Client: An aspartate on a strand of my target meets two aromatic side chains of my starting nanobody. The target is a DUF1257 domain-containing protein from a Candidatus Bathyarchaeota archaeon.

Target sequence: MSHYSIYKTKVGNINAELLKQAIASLAREIGAEVVTAVFSWGDQKHDVLTGLKTANLPRGIGFGVDKDGTLTVHGDAYGQHEEFNRIQTLAQNYIKAYKVAQNARALNPRAKMQMTVRQKEVLLEVVI

Starting nanobody: QVQLQESGGGLVQAGGSLRVSCAASGRTSNIFVMAWFRQAPGKEREFLAAMNLNRNTKYGDSVRGRFTISRDYAKNSVDLQLDGLRPEDTAVYYCAAEYHGYGYRDEKTYDYWGQGTQVTVSS

The predicted pose of the binder on its target:
Amino acid sequence: MSHYSIYKTKVGNINAELLKQAIASLAREIGAEVVTAVFSWGDQKHDVLTGLKTANLPRGIGFGVDKDGTLTVHGDAYGQHEEFNRIQTLAQNYIKAYKVAQNARALNPRAKMQMTVRQKEVLLEVVI
Amino acid sequence: QVQLQESGGGLVQAGGSLRVSCAASGRTSNIFVMAWFRQAPGKEREFLAAMNLNRNTKYGDSVRGRFTISRDYAKNSVDLQLDGLRPEDTAVYYCAAEYHGYGYRDEKTYDYWGQGTQVTVSS
């Protein structure tokens, strides 16, 4: 019996392309592997739009966008609960900051922005 | 809101080929999986093929090697190339779309469906 779940977050107004870009950027910041499949108990494979894998997150964590533009989290936290919960919180915060940065750049193309990751928090700095 | 419209069905001789197409319109950018199913008279709907946004594919066992799915992400369309057609391939062919990748084969997980296109294979 699988412990795999998909649940809807409160992070809305995103699309698949923005999500893929944000997760790739986060992966670079934390040294995670970008994945397109995650695994549940019994090595069952689940395709995802995008996701992250680390040494402490061996089955990975997945992310998607539902039909109303809301971020979904996919995965099996069994045996990886602490890192799974940390990374899902970090990812939600990172995606929100990434949206703000993209919007700021669209309004002022000369704006310079830096995102800093601290455990599960994200600081966005905007310099014009 | 997504609308799916199939085309390309018709009458073909056994051993022939046909290409069915599905165009998606509306809010299509987040559709993760597009798939093809078919339903012959008196039979349950059958999974044929699916492709996700990362180009991963899945095929139904009965059509493996004969049918080929392709997806045009710029046009938001999905095609199914039907080769080596047999009279038992006669059915209505349906396009479907879903967002989460729950499982390609389970028709109950698909959020949107087209009206279908008839494929008839004569002996």

Consultant: That is target Asp47, against binder Phe32 and Tyr104, numbering each chain sequentially rather than by an antibody scheme. Every structure and outcome here is a prediction, with no measurement behind it.

Client: Each step builds on the best design so far, the incumbent. Does L53F bind less well than the start?

Consultant: Yes, it is predicted to bind less well. In CDR2, Leu53 rests against target Leu49. Phenylalanine keeps that contact and also reaches target Ala16 and Lys20, but the bulkier ring may fit awkwardly.

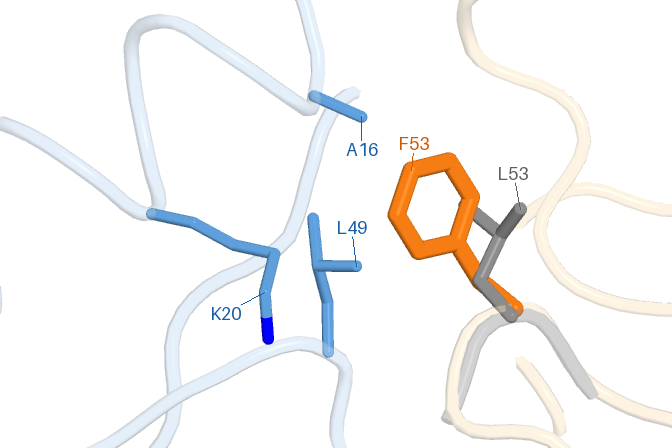
L53F beside target Ala16, Lys20 and Leu49, with the old side chain gray, the new one orange and target residues blue. In every panel, a dashed line is a polar contact in that particular model; the text counts only contacts that most of the models share.

Client: Is G103N a better binder than the incumbent?

Consultant: Yes, it is modelled as better, and the change is kept. Neither residue at this CDR3 position holds a target contact, but binder Asn52 gains a hydrogen bond to target Asp47. Replacing a flexible glycine may steady the loop.

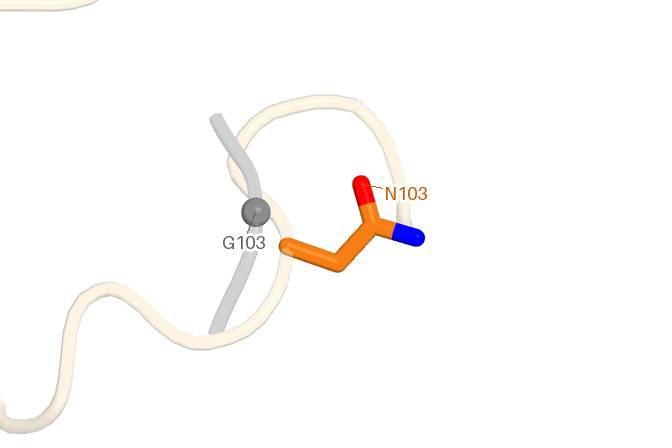
G103N, with no target residue close enough to draw.

Client: Does L53Q/N56A/Y99I/Y104D make the binder stick better?

Consultant: No, predicted binding is far worse, with no reliable placement. In the incumbent, Leu53 meets target Leu49, Tyr99 meets target Asp66 and Lys67, and Asn56 and Tyr104 meet target Asp47. The new Asp104 might repel that carboxylate, but no single change can be blamed.

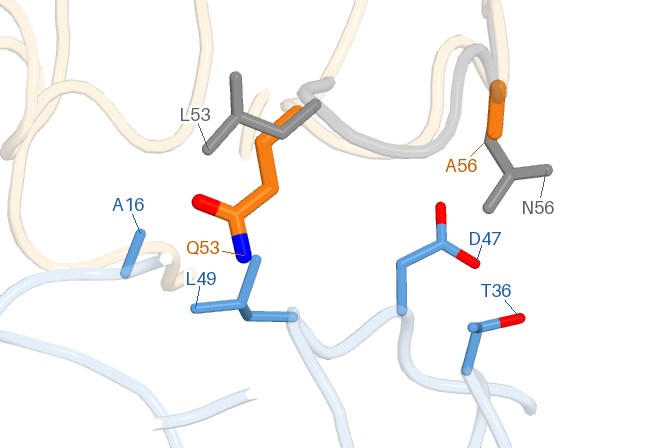
L53Q and N56A laid onto the earlier pose, near target Ala16, Thr36, Asp47 and Leu49.

Client: Does Y99V bind less well than the incumbent?

Consultant: Yes, weaker binding is expected. Valine in this CDR3 position still touches target Asp66 and Lys67, but binder Asn30 loses target Asn15 and Ala16, and binder His100 loses target His74. The larger tyrosine may help seat the loops.

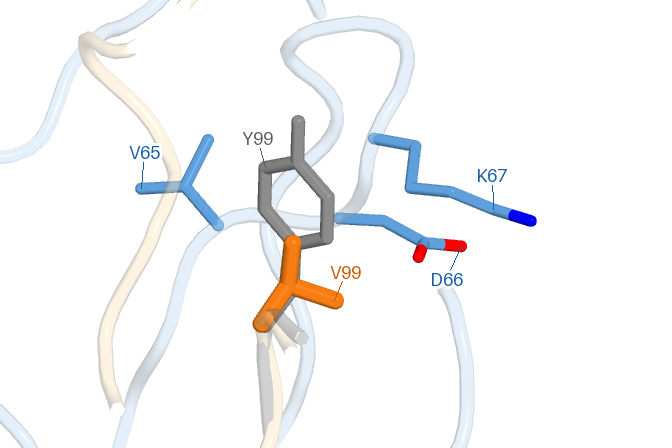
Y99V beside target Val65, Asp66 and Lys67.

Client: Is the Y99N version a better binder?

Consultant: No, it is computed to be poorer. Asparagine also keeps both of tyrosine's partners, yet binder His100 and Tyr104 stop packing against target His74 and Asp47, respectively. Polarity apparently cannot replace the ring.

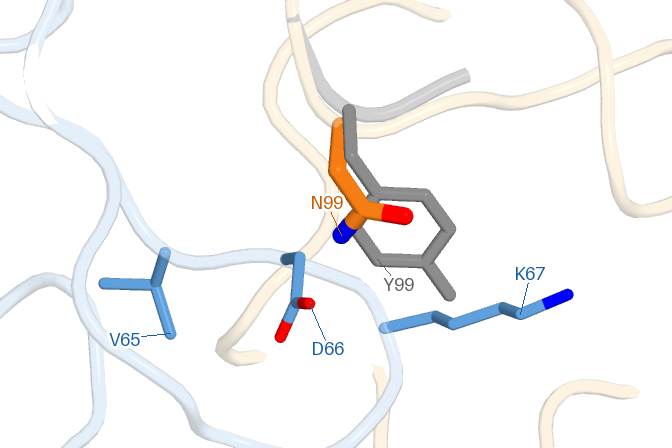
Y99N beside target Val65, Asp66 and Lys67.

Client: Does L53R/H100L/G101A/Y104F improve binding?

Consultant: No, it makes predicted binding far worse, and no dependable complex emerges. Binder His100 touches target Ile6 and His74 and hydrogen-bonds to Asp66, while binder Tyr104 hydrogen-bonds to target Asp47. Leucine and phenylalanine side chains cannot make those bonds, though arginine beside target Leu49 or alanine near Asp47 could also hurt.

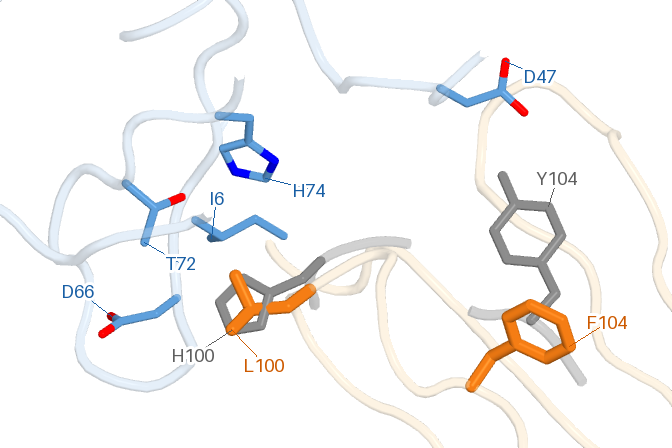
H100L and Y104F with target Ile6, Asp47, Asp66 and His74.

Client: Does K108E bind less well?

Consultant: No, it is predicted to bind about as well, so the incumbent stays. Neither side chain at this CDR3 position engages the target consistently, which may be why reversing the charge matters little.

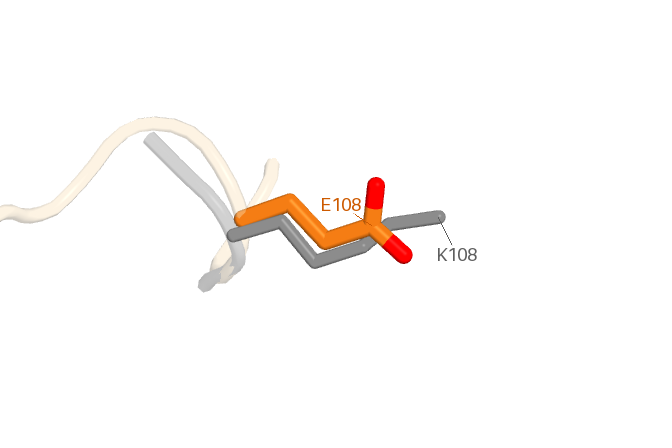
K108E, with no target residue in drawing range.

Client: Is E107P a better binder?

Consultant: No, the two are modelled as on par, and it is not kept. Glutamate and proline both lack a lasting target contact, and the loop seems to tolerate the stiffer residue.

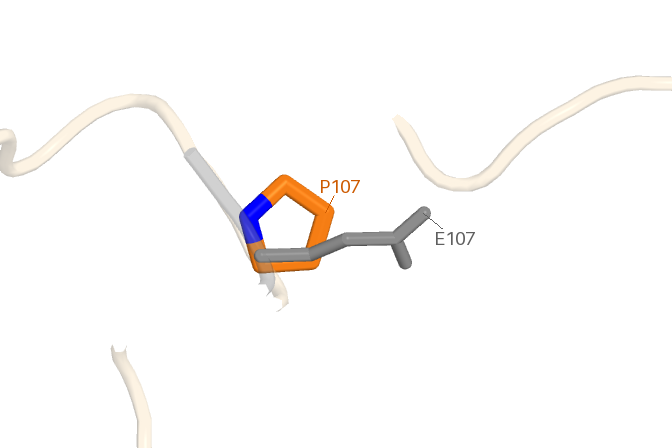
E107P, with no target residue near enough to show.

Client: Does L53F/N54Y/N56T/Y99N help it stick?

Consultant: No, computed binding is far worse, with no trustworthy arrangement. L53F and Y99N each hurt in earlier steps. Binder Asn54 also hydrogen-bonds to the backbone of target Val48 and Leu49, which bulky tyrosine probably cannot imitate, but each change's share is unknown.

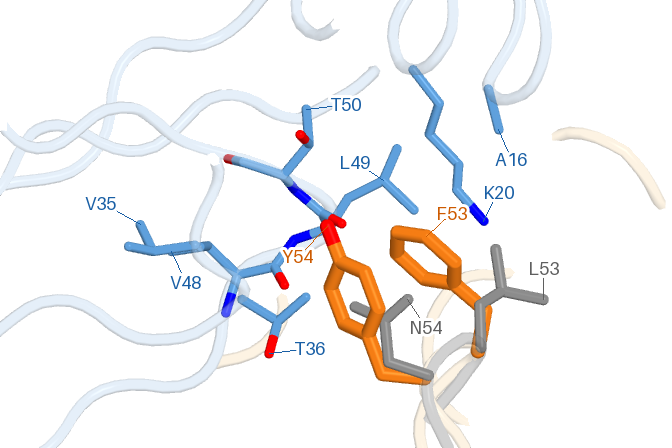
N54Y and L53F laid onto the earlier pose, near target Ala16, Lys20, Thr36, Val48 and Leu49.

Client: Does N52S/N56D/Y102F/Y112V bind less well?

Consultant: Yes, far less well in the prediction, which leaves its placement uncertain. Binder Asn52 and Asn56 both meet target Asp47, so shortening one and making the other acidic could be costly. Binder Tyr102 lies against target Tyr4 and Ile6, and Tyr112 grazes target Lys67, so those changes may contribute too.

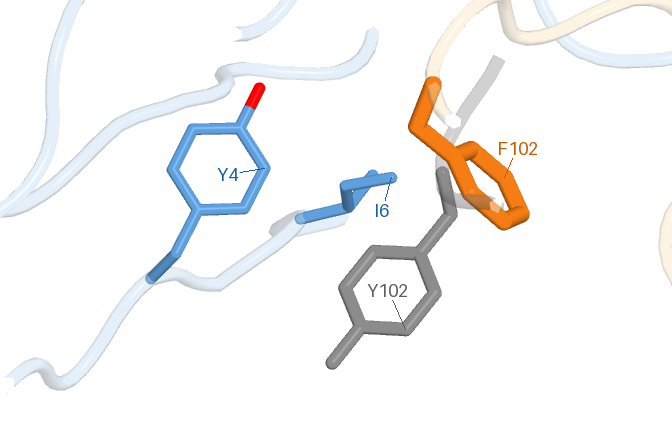
Y102F beside target Tyr4 and Ile6.

Client: Is N52K a better binder?

Consultant: No, it is predicted to be far poorer, with no convincing fit. Lysine might seem a natural partner for target Asp47, but it is probably too long for the space where Asn52's compact amide makes its hydrogen bond.

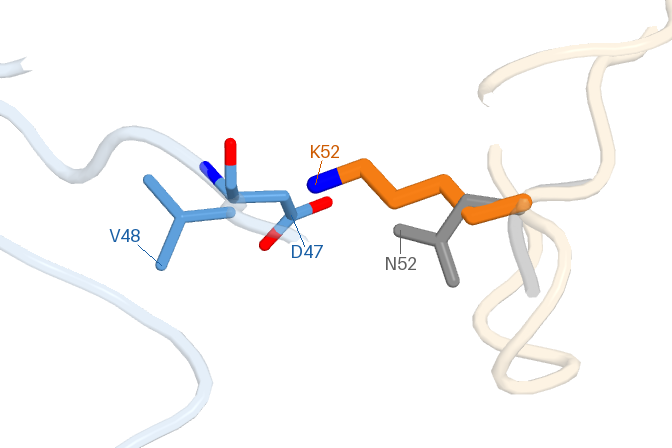
N52K laid onto the earlier pose, beside target Asp47 and Val48.

Client: Does E98K/R105A/E107P/K108E make it stick better?

Consultant: Yes, it improves predicted binding, and all four changes enter the incumbent. None of these CDR3 positions holds a target contact before or after. Binder Tyr102 gains target His46, while Asn56 loses target Asp47 and His100 loses target Asp66 and His74, so the contacts don't explain the gain. E107P and K108E are each neutral alone, suggesting the other changes or the combination.

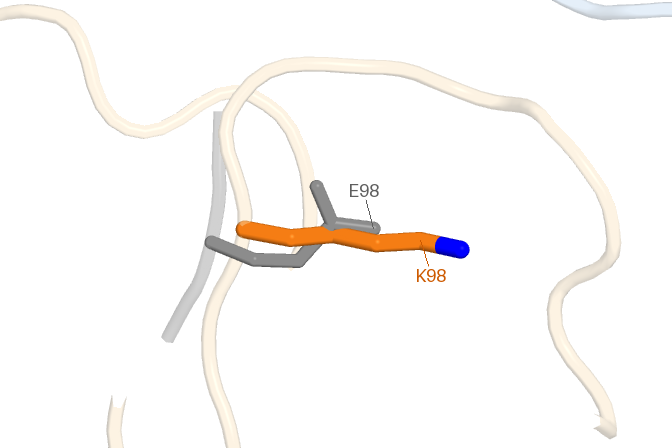
E98K, with no target residue close enough to draw.

Client: Does N52S/K58H/K98L/Y102F bind less well than this new incumbent?

Consultant: Yes, far weaker binding is expected. Binder Ser52 only brushes target Asp47, and Tyr104 lets go of it, although His58 gains a hydrogen bond there. Binder Asn30 also loses target Asn15. Phe102 keeps target Tyr4 and His46 and adds Ile6, while Leu98 has no regular partner. The disrupted grip on Asp47 is a plausible cause, but no change is isolated.

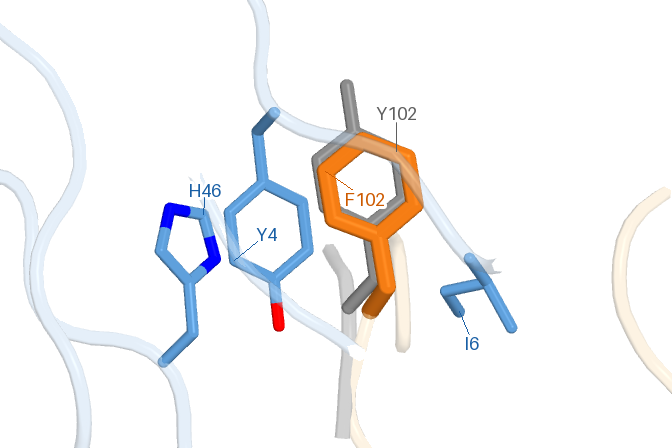
Y102F beside target Tyr4, Ile6 and His46.

Client: Is N30S a better binder?

Consultant: No, they are on par as modelled, so Asn30 stays in CDR1. Serine loses target Asn15 but keeps the Val65 contact and the hydrogen bond to Ala16's backbone. A small polar side chain seems sufficient.

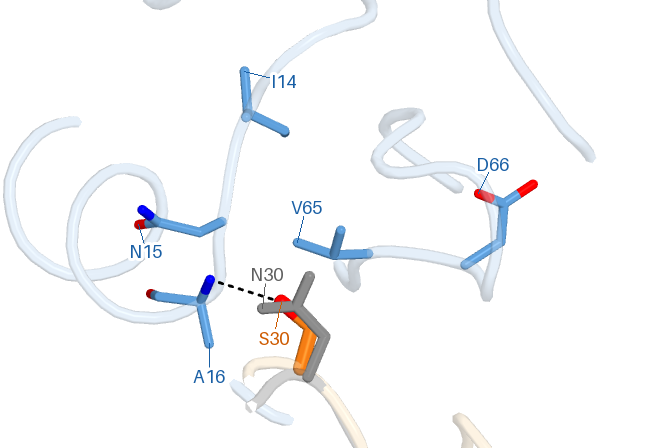
N30S beside target Asn15, Ala16 and Val65.

Client: Does S29P improve binding?

Consultant: No, predicted binding stays roughly where it is, and the incumbent stands. Binder Ser29 only skims target Ala16, so proline appears to sacrifice little by losing that contact.

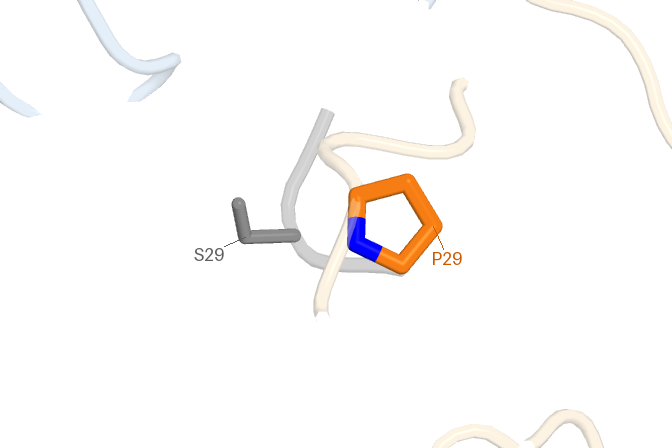
S29P, with the old binder laid onto the new pose and no target residue in drawing range.

Client: Does N54Q bind less well?

Consultant: Yes, it is computed to bind far less well. Glutamine keeps the contact with target Thr36 and the bond to Leu49's backbone, but loses the bond to Val48's backbone, and binder Leu53 comes off Leu49. One extra methylene seems to push CDR2 out of register.

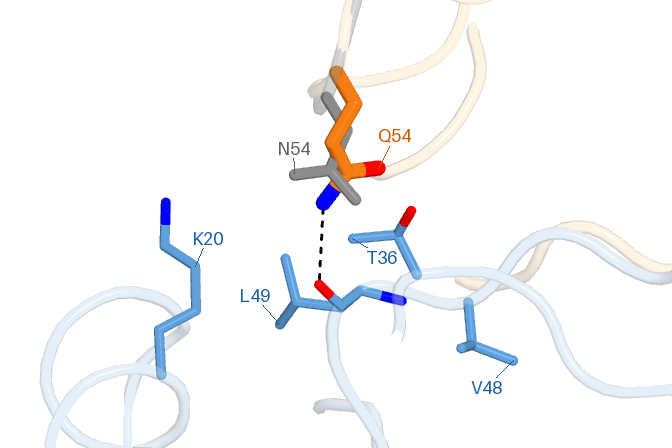
N54Q beside target Lys20, Thr36, Val48 and Leu49.

Client: Which design is best overall?

Consultant: The one carrying E98K/G103N/R105A/E107P/K108E. It is predicted to bind far better than the start, with a confidently modelled interface, although none of its changed residues steadily touches the target.

Its sequence: QVQLQESGGGLVQAGGSLRVSCAASGRTSNIFVMAWFRQAPGKEREFLAAMNLNRNTKYGDSVRGRFTISRDYAKNSVDLQLDGLRPEDTAVYYCAAKYHGYNYADPETYDYWGQGTQVTVSS

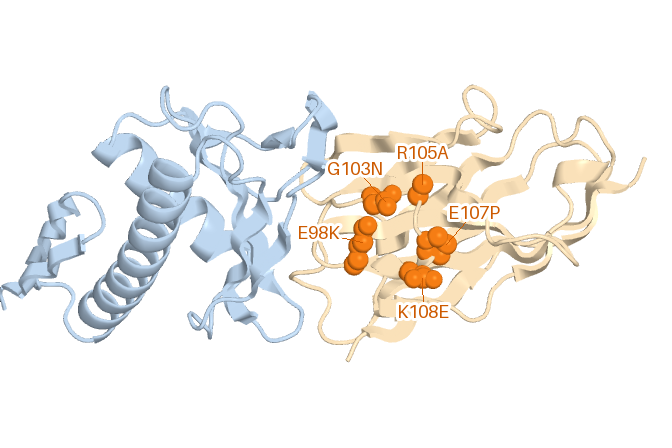
The whole final complex, with the target pale blue, the binder pale orange and side chains that differ from the start as orange spheres.

Client: So what does this target want from a binder?

Consultant: The predictions favor neutral hydrogen-bond donors around target Asp47, supplied by binder Asn52 and Tyr104, with Phe32 covering target Asp47 through Leu49. They favor the short amide of binder Asn54 against the backbone of target Val48 and Leu49, and leucine over phenylalanine at binder position 53.

Against target Asp66 and Lys67, they prefer binder Tyr99 to valine or asparagine. Binder position 30 accepts asparagine or serine for the bond to target Ala16. Binder His100 and Tyr102 lay rings against target Ile6, Tyr4 and His46, though neither is tested alone.

The models argue against lengthening Asn52 or Asn54, shrinking Tyr99 and, less certainly, placing acids near target Asp47. They favor keeping those contact residues and varying the CDR3 positions that have no direct hold on the target.